Designing a minibinder for a bacterial ArsR-type protein

How does a small helical protein hold on to a surface that is part oily, part polar and dotted with positive charge? Covering hydrocarbon releases water, but every polar group buried along with it needs a new partner. That is the problem posed by this site on a bacterial HTH arsR-type domain-containing protein.

Here is the target: MTIDLELTPKQKRPAGERCCEPVVYPDVDREQAIRLAEVAKALGDPIRLQLVDVLRRHAGKVCVCELVPLFDVSQPTLSHHLKKLRDAGLVDSERRGLWAYYYVLPHALGELGAWLR

And here is the starting binder, 70 residues long: NELEILFFFFWELNFDDIYDIAYEIMLERNGIEPEDYYDGDEEVDRKTIEVLEELAKELKPEFFAIMSSQ

Folding the sequences together gives this model.
């Protein structure tokens, strides 16, 4: 056995040959790309990802009073994160008396999940 | 305590308005024109949170004073 383990040339590329498979047009149109990008940006924070994880696993709607103690952040910080998630269409809230209850909206997560499959 | 719970409720009920105020303050402090902001700027988000924290600190004692005067 020779030390040249290359029993054939490692890589030969005749002049004019393509370096890779032909590139195709994107399947995701501009409007869908904008929507998916906004969802991805909203999920691009550890606290927001954990908020969605808690809310999507809960059988019902979660009072904001139950969310605050789960995270080691101030109320102003949590309120900001919840607003970013609402603005991206990932969660919504409803009032029951004096308290806000949060829940996941399925469409945005469903669209992202479909794209990733 | 009751005053903390009432402030928590006041903050959450009015948060969209409070956020708009904080965001405008953040833009003004940093010399950012509204048209120059781009979605997903994490530094802008962090600075907005800083203003929200300041607003909570400033509003809470005023809220307590008002509620205690009744």

Every structure and outcome we will see is computed, and nothing has been measured at the bench.

The binder's first helix lies against the target helix bearing Q75, S79 and K83, and reaches the strands around target W99. Its second helix meets target P76, T77 and H80. Each mutant is made from the best design so far, and mutations are always in the binder.

1. We begin with D45→Q and L52→I, in the second helix. Both original residues lean on target H80, and D45 forms a salt bridge with target K84. The double mutant is predicted to stick less well than the starting design, which we keep. No reliable bound structure emerges. The lost charge or isoleucine's branching near the backbone could be responsible, and we cannot separate them.

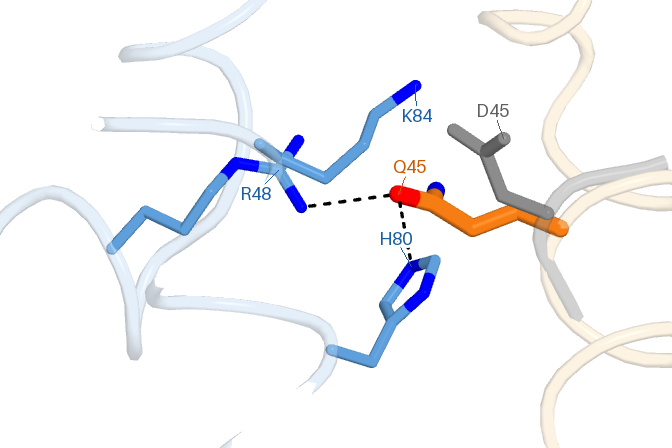
D45→Q beside target R48, H80 and K84, with the old side chain gray, the new one orange and target residues blue. Each close-up shows one of several predicted models, with close polar atoms joined by dashes; the text counts only contacts that most of the models share.

2. Next is A56→H, where the second helix's alanine only grazes target P76. Predicted binding improves greatly, and this becomes the best design so far. The histidine rests on P76 and hydrogen-bonds to target Q75, while binder F8 picks up target C65. The larger side chain probably fills space that alanine leaves empty.

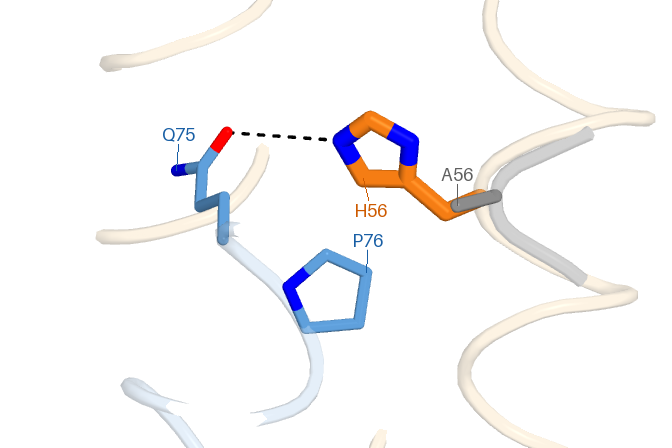
A56→H with target Q75 and P76.

3. In the first helix, F9→A removes a ring that touches target L98. Set against the best design so far, the mutant has superior computed binding, so we carry it forward. Alanine touches both L98 and W99 of the target, and binder L13 gains target L98 and A100. Perhaps the smaller residue lets the helix settle closer.

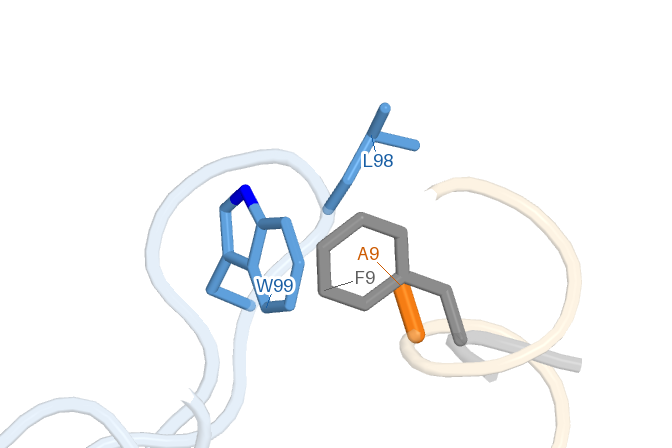
F9→A with target L98 and W99.

4. Further along, Y19→S replaces a tyrosine lying against target H80 and K83. The mutation is predicted to be neutral for binding, and tyrosine stays. Serine still reaches K83. Binder D45 and T48 gain contacts around target H80 while A9 and L13 lose target L98, changes that may offset each other.

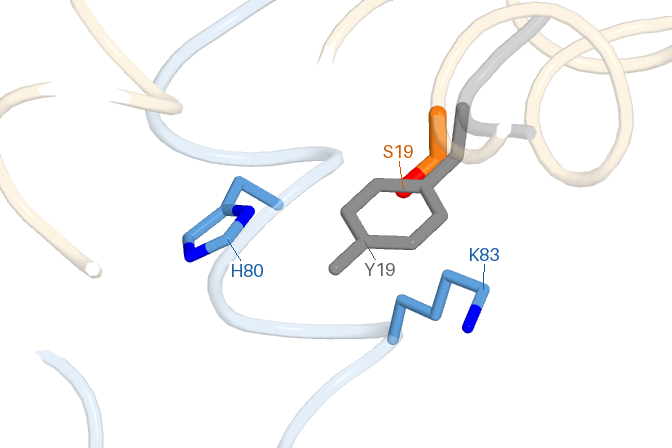
Y19→S with target H80 and K83.

5. Now take A9→P, at the alanine touching target L98 and W99. Once proline is introduced, the design is expected to bind far more weakly, and it cannot be placed on the target with confidence. Proline lacks the backbone amide hydrogen and likely distorts the first helix. We keep alanine.

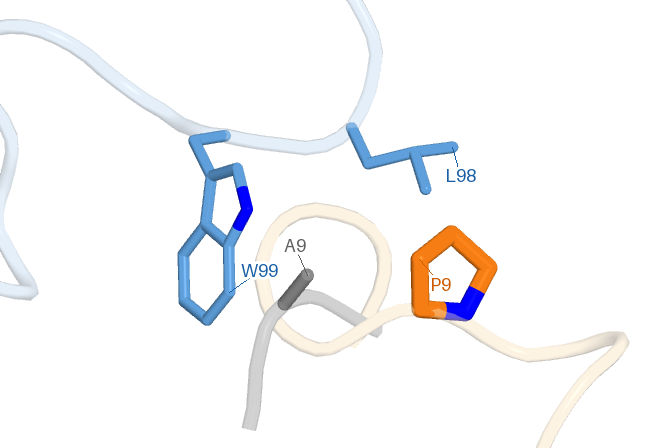
A9→P with target L98 and W99.

6. R29→Q changes a first-helix arginine with no lasting target contact. This mutant is predicted to stick about as well as the best design so far, which stands. Glutamine finds no regular partner either, suggesting that the position lies outside the interface.

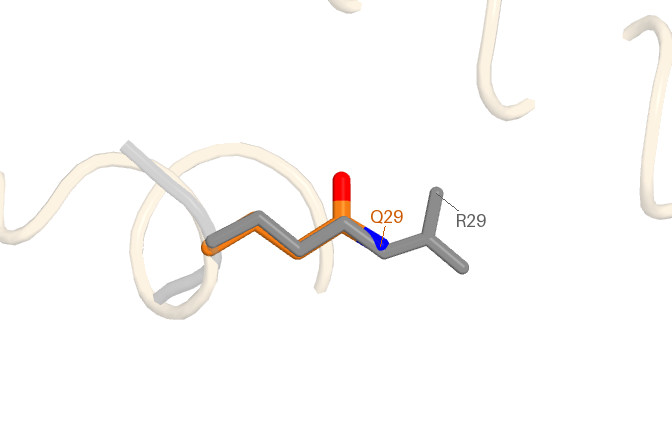
R29→Q, with no target residue near enough to draw.

7. W11→K replaces a first-helix tryptophan that covers target Q75 and P76 and hydrogen-bonds to S79. Modelled binding deteriorates sharply, leaving no trustworthy arrangement of the complex, and we retain tryptophan. A flexible, charged chain presumably cannot replace a broad ring with a fixed hydrogen-bond donor.

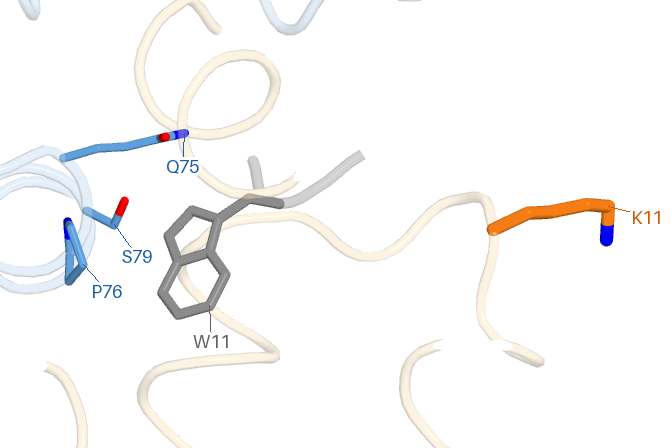
W11→K, laid onto the earlier design's pose, with target Q75, P76 and S79.

8. I5→W and D16→G come together in the first helix. I5 touches target W99, and D16 pairs with the charge of target R86. Compared with the best design so far, predicted binding is inferior, so neither is kept. W5 adds target C65, but G16 loses the salt bridge and binder L13 leaves target A100. The missing charge and glycine's flexibility are plausible causes, although the bulky tryptophan may contribute.

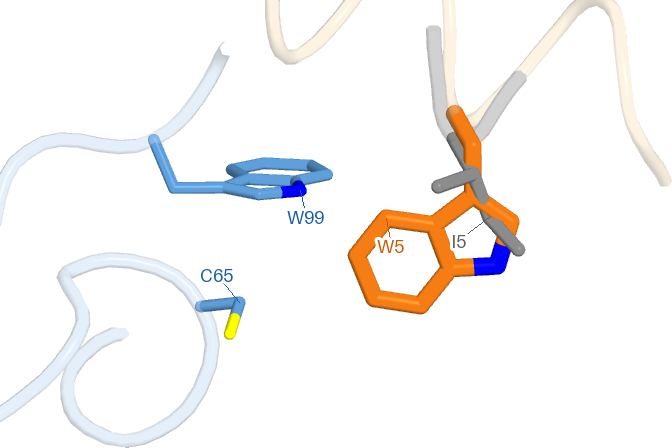
I5→W with target C65 and W99.

9. E53→K reverses a charge in the second helix, where glutamate touches target P76 and hydrogen-bonds to S74 and T77. The change is computed to be neutral for binding, and glutamate stays. Lysine keeps only the P76 contact. Those hydrogen bonds may be worth little more than bonds to water.

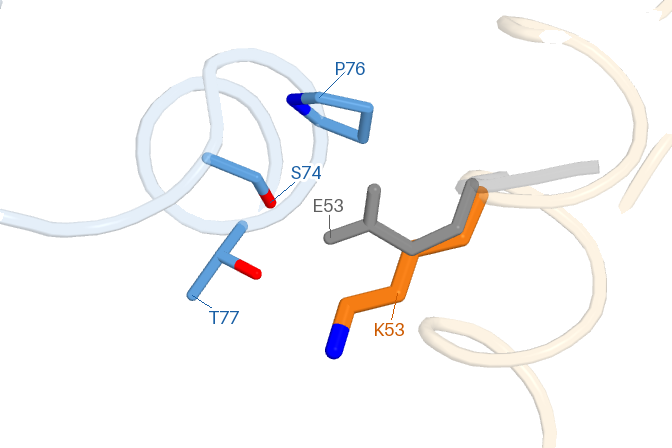
E53→K with target S74, P76 and T77.

10. Consider F8→H with F15→H, both in the first helix. F8 sits among target V64, C65, V68, Q75 and W99, while F15 lies over target S79, H80 and K83. With both histidines in place, the design becomes a far weaker binder in the prediction, and we set it aside. H8 keeps V64 and Q75, including a backbone hydrogen bond to the latter. H15 loses H80, and binder W11 loses its bond to S79. Smaller, polar rings seem a poor substitute, though this pair cannot tell us which matters more.

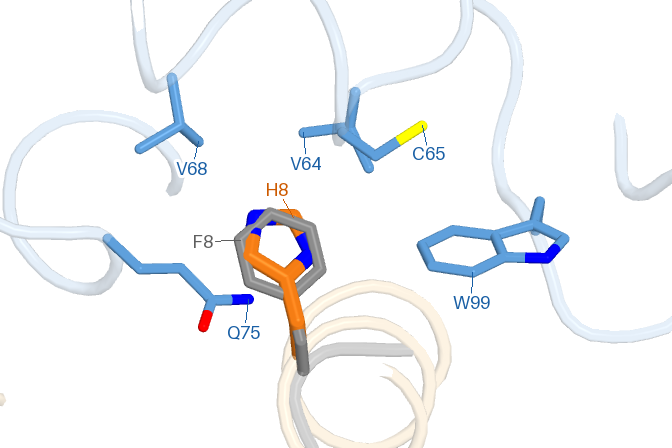
F8→H with target V64, C65, V68, Q75 and W99.

11. F15→M alters only the ring over target S79, H80 and K83. This mutant is predicted to stick far less well, so phenylalanine stays. Methionine touches target P76 and H80 instead, and despite gains along the second helix, binder F8, A9 and W11 all shed contacts. The rigid ring may help seat the whole first helix.

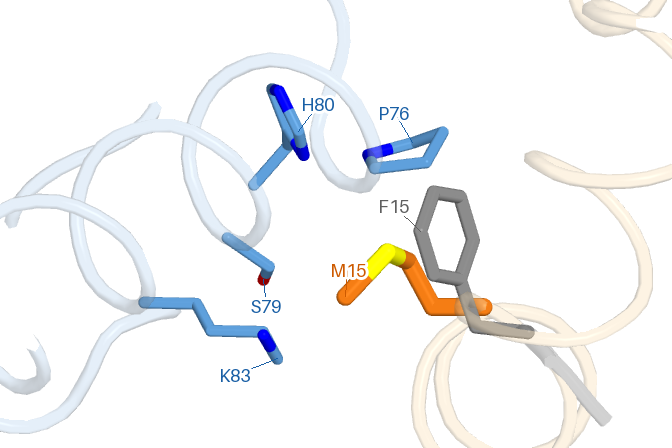
F15→M, with the old binder laid onto the new pose, beside target P76, S79, H80 and K83.

12. W11→S returns us to the tryptophan against target Q75, P76 and S79. Computed binding deteriorates greatly, and the mutation is dropped. There is no dependable structure to inspect, but serine and lysine can both donate hydrogen bonds, so tryptophan's size and shape are probably what is missing.

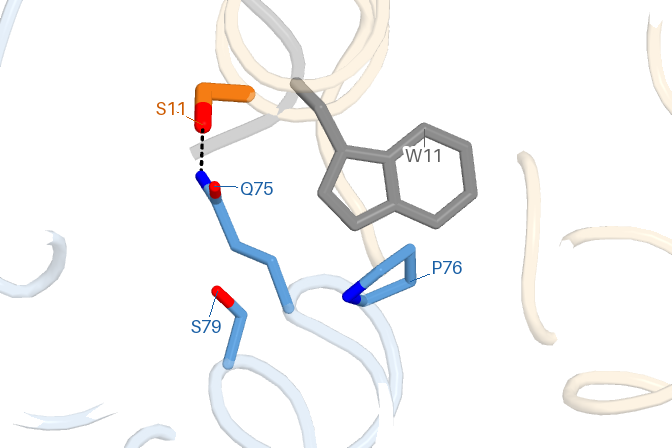
W11→S with target Q75, P76 and S79.

13. Now we pair F8→M with Y23→I. F8 occupies the patch around target V68 and W99, while Y23, further along the first helix, has no consistent partner. Against the best design so far, predicted binding is superior, and both mutations go forward. M8 keeps the ring's contacts except target V64. Binder E12 now meets target A100 and Y102, hydrogen-bonding to the latter, while E12 and H56 give up their bonds to target Q75. Flexible methionine may permit this adjustment, but neither mutation is tested alone.

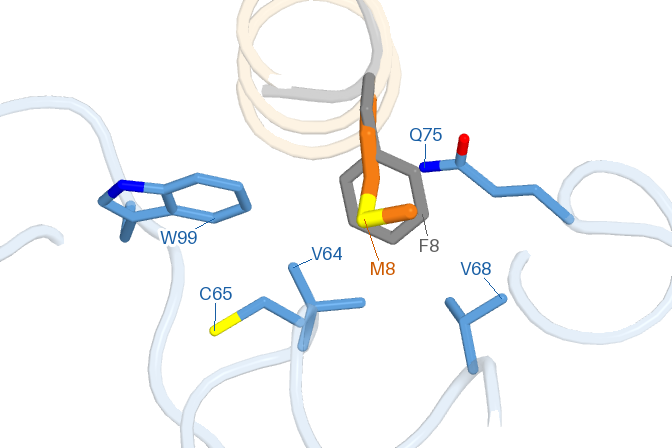
F8→M with target V64, C65, V68, Q75 and W99.

14. Y38→W changes a loop tyrosine that hydrogen-bonds to target K41. It is predicted to be neutral for binding and is not adopted. Tryptophan merely brushes K41, which suggests that this peripheral bond contributes little.

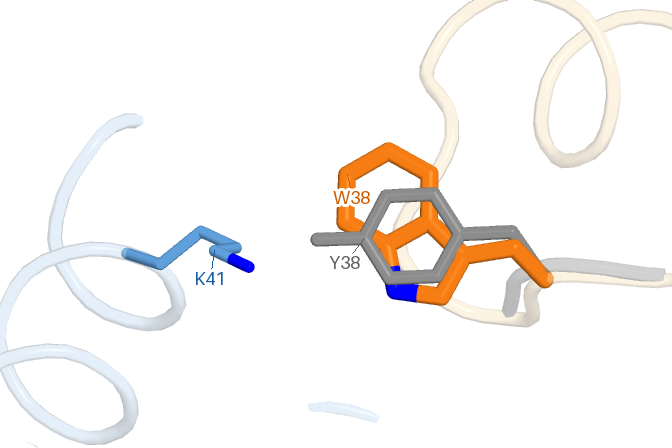
Y38→W with target K41.

15. F15→A cuts the side chain over target S79, H80 and K83 down to a methyl group. Once it is introduced, the design is expected to bind far more weakly, and we keep phenylalanine. Alanine makes no sustained contact, and binder W11, E12 and L13 lose interactions too, again suggesting that the ring supports its neighbours.

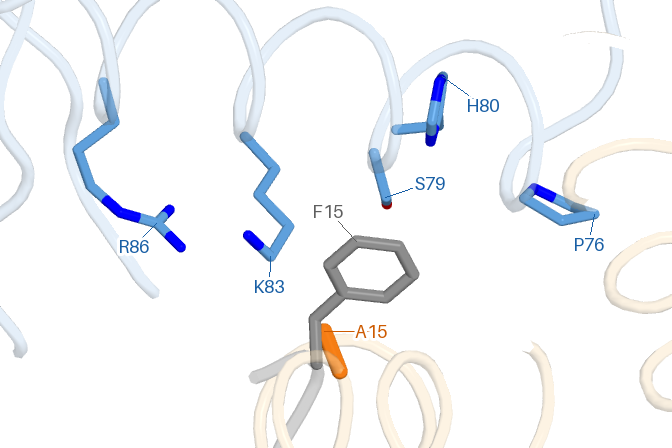
F15→A with target P76, S79, H80, K83 and R86.

16. F15→H, now alone, puts a different ring against the same target residues. The mutant is predicted to stick less well than the best design so far, which stands. Histidine holds target S79 and K83 but loses H80, and binder W11 loses its bond to S79. A smaller, more polar ring apparently does only part of phenylalanine's job.

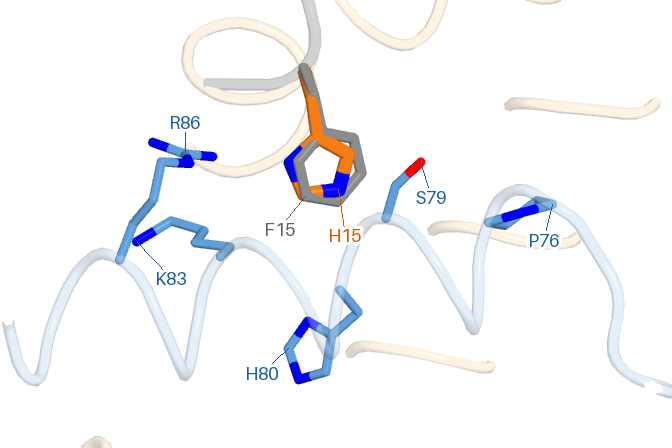
F15→H with target P76, S79, H80, K83 and R86.

The best design overall carries F8→M, F9→A, Y23→I and A56→H. Its interface is modelled with confidence, and it is predicted to bind far better than the start.

Its sequence is: NELEILFMAFWELNFDDIYDIAIEIMLERNGIEPEDYYDGDEEVDRKTIEVLEELHKELKPEFFAIMSSQ

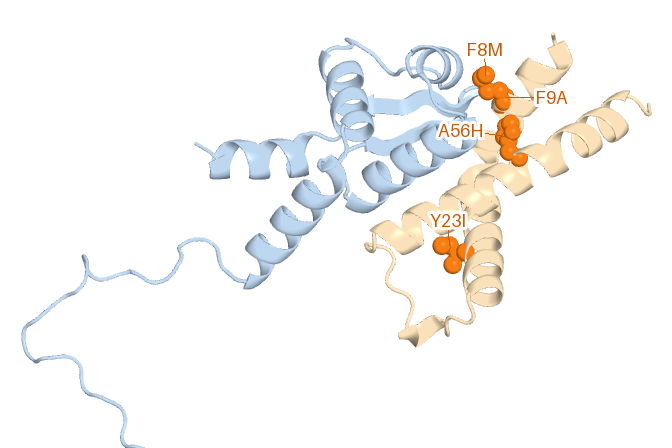
The final complex, with the target pale blue, the binder pale orange and side chains that differ from the start as orange spheres.

So what does this target want from a binder? The predictions favor a first helix anchored by tryptophan at 11 and phenylalanine at 15, covering the target from Q75 to K83. They favor a hydrophobic residue at 8, with methionine in the best design, a small alanine at 9 beside target W99, and histidine at 56 against target P76. The binder's aspartates at 16 and 45, facing target R86 and K84, look worth keeping, though that evidence comes from double mutants. Binder positions 19, 29, 38 and 53 tolerate the replacements tried. What the predictions discourage is proline within the first helix, and smaller, more flexible or more polar substitutes for its two aromatic anchors.